# Reading a nanobody interface with Q9P4D8, one side chain at a time

The target is the protein with UniProt accession Q9P4D8: MDFMKPETVLDLGNIRDALVRMEDTIIFNFIERSQFYASPSVYKVNQFPIPNFDGSFLDWLLSQHERIHSQVRRYDAPDEVPFFPNVLEKTFLPKINYPSVLASYADEINVNKEILKIYTSEIVPGIAAGSGEQEDNLGSCAMADIECLQSLSRRIHFGRFVAEAKFISEGDKIVDLIKKRDVEGIEALITNAEVEKRILDRLLEKGRAYGTDPTLKFTQHIQSKVKPEVIVKIYKDFVIPLTKKVEVDYLLRRLEDEEDDDATQKSGGYVDRFLSSGLY

The starting nanobody, numbered sequentially like the target: QVQLVESGGGLVQAGGSLRLSCAASGFKFRSYGMAWFRRAPGKEREFVAYIYSFGGRTEYTDSVKGRFTISRDHAKNTVSLQMNSLRPEDTAVYYCAKDWHMEDTYFDHWGQGTRVTVSA

A model of the two together, with the target as the first chain:
Amino acid sequence: MDFMKPETVLDLGNIRDALVRMEDTIIFNFIERSQFYASPSVYKVNQFPIPNFDGSFLDWLLSQHERIHSQVRRYDAPDEVPFFPNVLEKTFLPKINYPSVLASYADEINVNKEILKIYTSEIVPGIAAGSGEQEDNLGSCAMADIECLQSLSRRIHFGRFVAEAKFISEGDKIVDLIKKRDVEGIEALITNAEVEKRILDRLLEKGRAYGTDPTLKFTQHIQSKVKPEVIVKIYKDFVIPLTKKVEVDYLLRRLEDEEDDDATQKSGGYVDRFLSSGLY
Amino acid sequence: QVQLVESGGGLVQAGGSLRLSCAASGFKFRSYGMAWFRRAPGKEREFVAYIYSFGGRTEYTDSVKGRFTISRDHAKNTVSLQMNSLRPEDTAVYYCAKDWHMEDTYFDHWGQGTRVTVSA
């Protein structure tokens, strides 16, 4: 998908391809993180004497990555959601004017605080090589944590694109639910237990495949220390529910972008209006 | 109410061609992926071809690649299956199906089917 071409962004095939590739990235990042111990000192506030900073080593390292990457337009991209919005700085590169694909409030739909909490309290203990410290690898451990967190954030917040595509295709049903503030009705509309099972089954097969890949010589072909079932459980208990929360929160506000609470004349979304304009 | 109506089935000799059509109504056709499935006598329904909502992207089961072509016409709300080089094993009832879910495939509506018989 190309964010400069709106017709590619809400395309069903491109959305599914992106979601499937994000699965691969998450599994790979979990395998890489599993080579380290839990190392709880990485996540303890003020464990290390970081000048002029009040937080954990991970908080500091991730915030510095985001500050630097913002200066090269990383967080101007529609699919990037920062953990530390307060550290973002102005880019020194020429501005890119991305076509509007998501609702104007999309940047306010941000569950990264919840992701960070779940990651440190639930995910790390579930995938780490052991429960102790690995003091000679704290920097490498935190770098692996950043890759995990950023891939989780991208996958979960991609729910905004899924929600917009759903609104375009079934807007009449969703409009009624939004007006009623029917959170459970919206969640039911976006939920299918058979699809969720298929996603989890695919993750199980991928986790097995990555764990047995003989070309991974640097892992000594012994397979990942992360059991595929742990990856599936993380998706079932955290990734899927948080993605649904993002979708619901996005949809609940979708009528705000119509600029008139009484405006019921618009039944098409961005993609439908784009196709009607002849720009595609 | 979602409706899918297949047509164009019939009897054809091996090596021949048929074009199936599916008329769709009751939903925003261009927003959904569409598929053809088939059921041979005594067998379960099997996937034949899929077409995405945009871009003309398609997928096929291995046994029909290079012989069958799925297409759609957004102006007419129709999905078509051009079947060439037909074989007796292609004999089946062919069903049109509507995909529903964005994160993975789930076919929530089906047509009644059109019968295709390929004689030796």

However plausible they look, all structures and binding effects here are computed predictions, not measurements.

## The CDR3 loop

Would you keep the H101R mutant or drop it?

Prediction: Drop it; modelled binding suffers. Neither the starting nanobody nor this mutant can be placed reliably on the target, so contacts cannot explain why a longer, positively charged side chain does worse in CDR3.

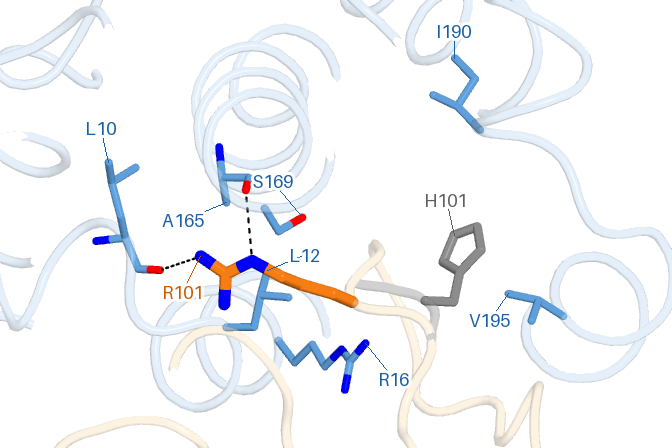
H101R near target L12, R16 and I190, with the old side chain in gray, the new one in orange and target residues in blue. These views use one predicted model apiece and draw its polar contacts as dashes; the text goes by what most predictions agree on, which may be fewer bonds.

Is Y106H expected to strengthen or weaken binding?

Prediction: Neither; it stays about the same. The mutant does adopt a defined pose, with H106 hydrogen bonding to target N192 and E194 and resting against both and V195. That brings no clear gain, and the starting design remains the running best.

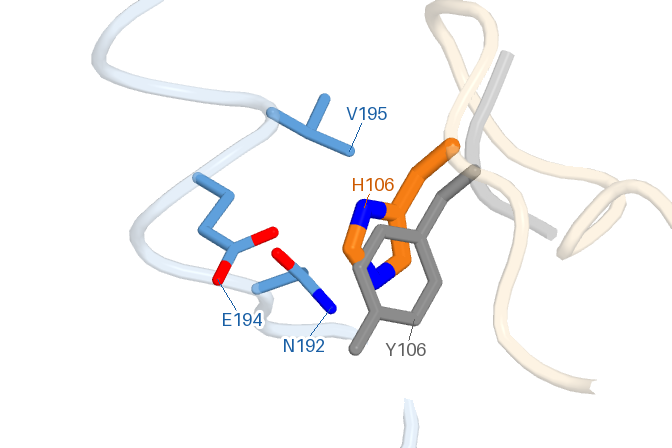
Y106H with target N192, E194 and V195.

Can H101G be regarded as beneficial for engaging the target?

Prediction: Yes, and by a wide margin. The nanobody now has a credible pose, in which G101 only grazes target L12, R16 and K166. Since glycine contributes so little contact, the gain probably comes from removing bulk or letting the loop bend differently. H101G becomes the running best.

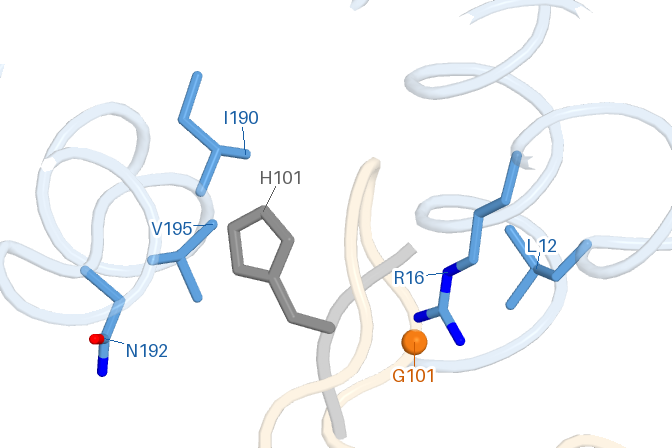
H101G with target L12, R16, I190, N192 and V195.

## CDR1 and the far end of CDR3

Does S31Y show enhanced affinity over the running best?

Prediction: No, computed affinity is greatly diminished. In CDR1, the small S31 sits against target S169. With tyrosine there, the nanobody has no dependable placement, perhaps because the ring needs more room than this spot offers.

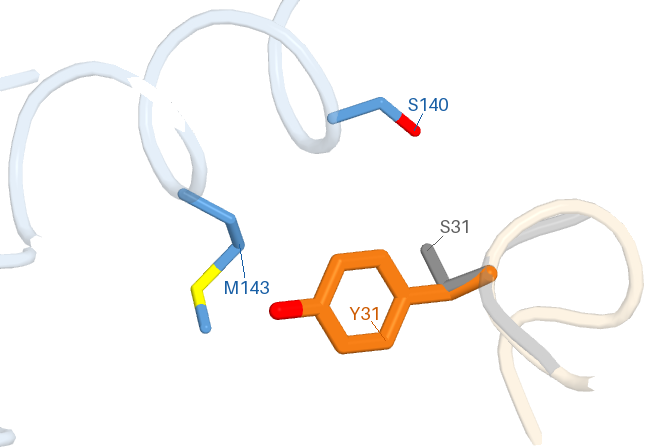
S31Y with target S140 and M143, the old binder overlaid on the new pose.

In which direction does Y106H push binding now that G101 is in place?

Prediction: Sharply downward. In the running best, Y106 lies against target N192, E194 and V195, and with histidine the pose becomes uncertain. The larger ring may cover this patch better. The same replacement was neutral in the starting design, which suggests that its cost appears only once there is an interface to lose.

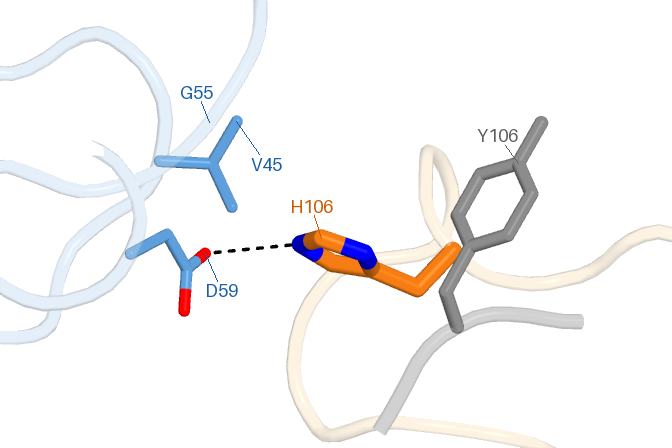
Y106H with target V45, G55 and D59, the old binder overlaid on the new pose.

## Position 54 in CDR2

How does F54I fare against the target compared with the running best?

Prediction: It fares worse. F54 leans on target Y280, while the branched isoleucine touches D11 and L275 as well. Binder R30 also gains hydrogen bonds to target G278 and Y280. The added contacts do not explain the decline, a reminder that more contact need not mean a better design.

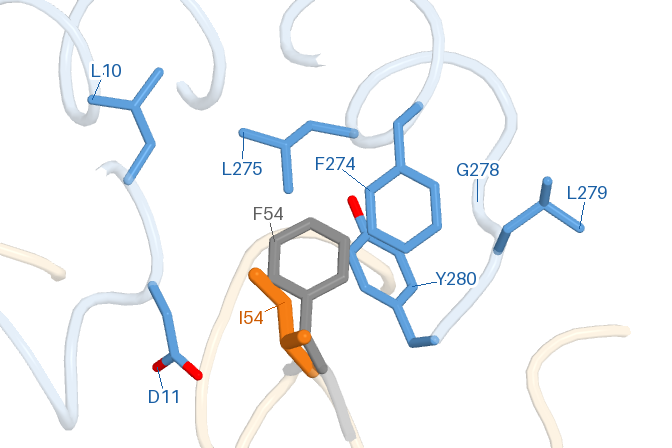
F54I with target D11, L275, G278 and Y280.

Would you keep F54S or drop it?

Prediction: Keep it; modelled binding improves. Serine gives up the ring's contact with target Y280 and only brushes D11. A small polar group may suit the neighborhood of that aspartate better than either hydrophobic residue, phenylalanine or isoleucine. The running best is now H101G+F54S.

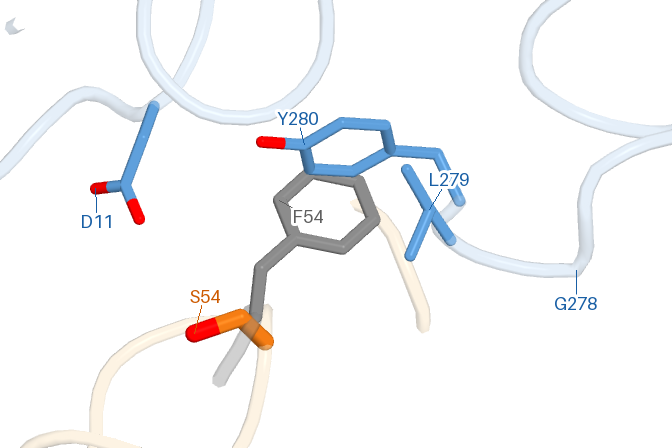
F54S with target D11, G278, L279 and Y280.

## Around target R16 and D17

Is M102Q expected to strengthen or weaken binding?

Prediction: It should weaken it. In CDR3, M102 nestles against target V162, K166 and I190 while its backbone hydrogen bonds to R16. Glutamine keeps all but the K166 contact and adds a hydrogen bond to target E247. Elsewhere, binder K28 meets target S169 and binder R57 bonds to target N14, but binder Y32 loses a hydrogen bond to S169. A polar amide is plausibly a poor match for this partly hydrophobic patch.

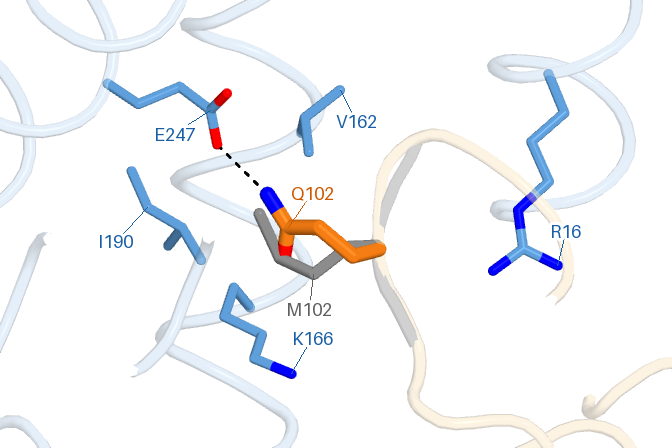
M102Q with target R16, V162, K166, I190 and E247.

Can R57Y be regarded as beneficial for engaging the target?

Prediction: No, it is highly detrimental. R57 in CDR2 forms a salt bridge with target D17, whereas the neutral tyrosine merely skims target D11. Target S169 again gains contact with binder K28 and loses a hydrogen bond from Y32. The missing charge pair is the likeliest cause of the drop.

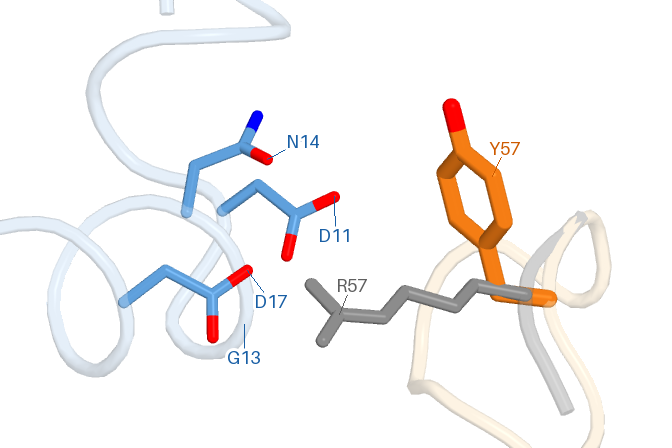
R57Y with target D11, G13, N14 and D17.

Does M102R show enhanced affinity over the running best?

Prediction: No, expected affinity is much lower. Methionine's fit against target V162, K166 and I190 gives way to a complex that cannot be modelled with confidence. Arginine would bring positive charge close to target R16 and K166, so repulsion is a reasonable guess.

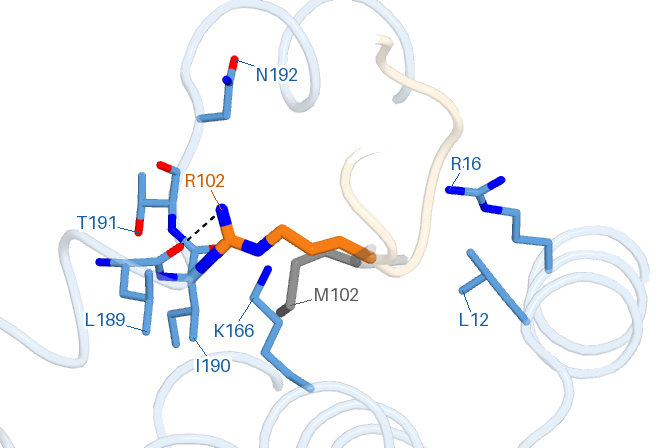
M102R with target L12, R16, K166 and I190.

In which direction does M102F push binding?

Prediction: Slightly upward. Phenylalanine keeps the backbone hydrogen bond to target R16 and the contact with K166, trading V162 and I190 for L12, A165 and S169. Binder Y50 and the G101 backbone gain hydrogen bonds to target R16, and binder K28 reaches target S169.

There are costs too: binder Y32 loses a hydrogen bond to S169, and binder W100 loses its backbone bond to target K166 and its contact with I190. This exchange may explain why the gain is small. H101G+F54S+M102F becomes the running best.

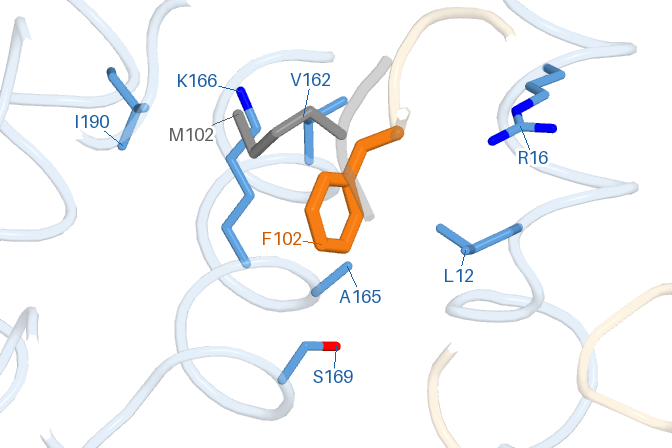
M102F with target L12, R16, V162, A165, K166, S169 and I190.

## CDR3 against the target helices

How does G101F fare compared with the running best?

Prediction: It fares far worse. The new ring touches target L12, A165 and K166, but glycine's backbone hydrogen bond to target R16 disappears. So do binder Y50's bond to R16, Y32's bond to the target S169 backbone and W100's contact with target N192. New contacts from binder K28, S54 and R57 do not compensate. Histidine, arginine and phenylalanine all trail glycine here, suggesting that the loop cannot accommodate bulk at this position.

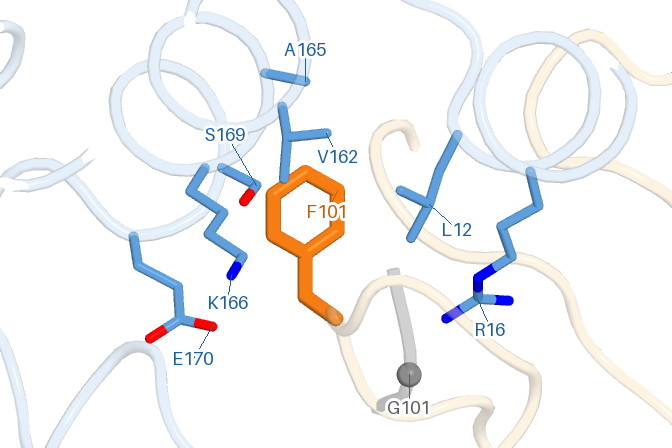
G101F with target L12, R16, A165 and K166.

Would you keep E103Y or drop it?

Prediction: Drop it; modelled binding suffers badly. E103 touches target L19 and V162 and forms a salt bridge with K166, though it sits near the like-charged E247. Tyrosine adds contacts with target R155, I199 and T243, hydrogen bonds to E247 and bonds through its backbone to R202. However, the salt bridge is gone, and CDR1 rearranges, with K28 and S31 leaving target S169. The charge pair appears to matter more than the extra surface.

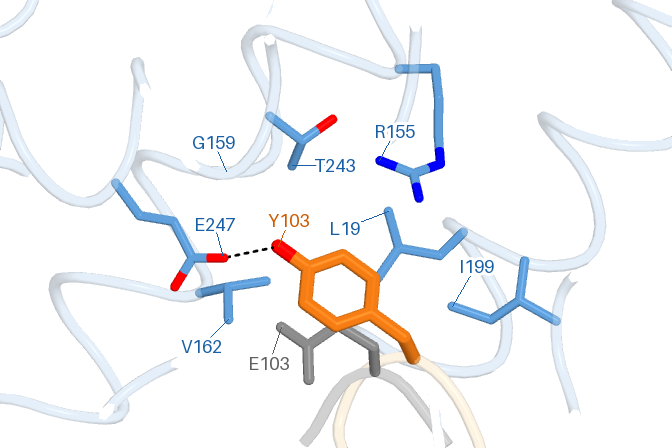
E103Y with target L19, R155, V162, I199, T243 and E247.

Is D99W expected to strengthen or weaken binding?

Prediction: It should weaken it severely. D99 makes a salt bridge with target R16, and the tryptophan mutant finds no convincing pose. Removing the negative charge and adding a large ring probably disrupts the network around that arginine.

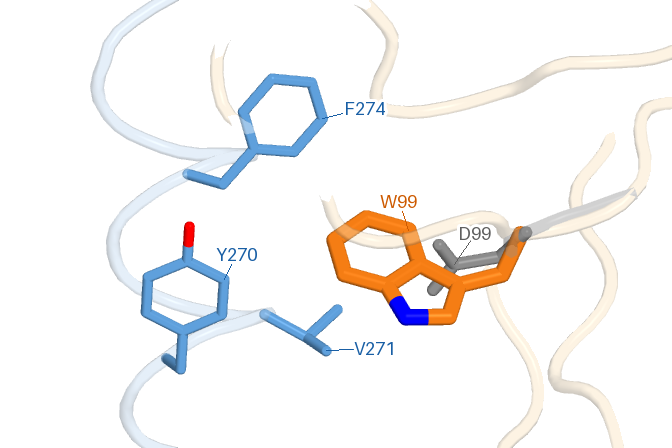
D99W with target Y270, V271 and F274, the old binder overlaid on the new pose.

## The whole interface

The best design overall is H101G+F54S+M102F. It is predicted to bind far better than the start, with moderate confidence in the modelled interface.

Its sequence: QVQLVESGGGLVQAGGSLRLSCAASGFKFRSYGMAWFRRAPGKEREFVAYIYSSGGRTEYTDSVKGRFTISRDHAKNTVSLQMNSLRPEDTAVYYCAKDWGFEDTYFDHWGQGTRVTVSA

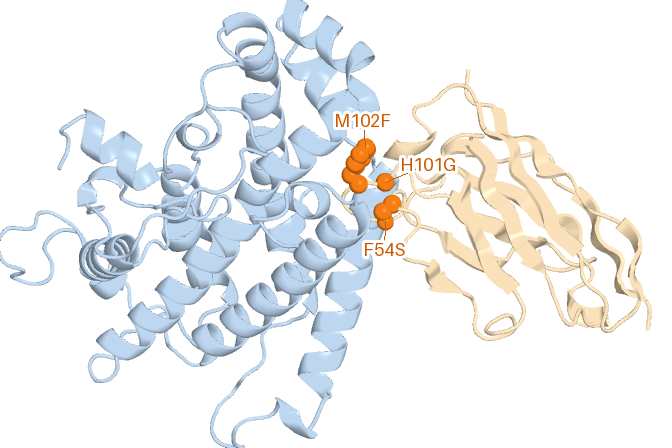
The final complex, with the target in pale blue, the binder in pale orange and the replacements F54S, H101G and M102F as orange spheres.

The predictions favor a binder that surrounds target R16 with partners: a salt bridge from D99, plus hydrogen bonds from Y50, T105 and the backbones of residues 101 and 102. They also favor complementary charges, pairing binder R57 with target D17 and binder E103 with target K166. Binder D104 likewise pairs with target R198 and R202, although no mutant tests it.

Around those anchors, the preferred binder residues are glycine at 101, a hydrophobic side chain at 102 (phenylalanine narrowly over methionine) and tyrosine at 106. Small serines suit both 31 and 54, and S54 hydrogen bonds to target D11 in the final model. The predictions argue against bulk at 31 or 101, hydrophobic groups at 54, polar or positive side chains at 102, and trading a salt bridge for an aromatic ring, even one that touches more of the target.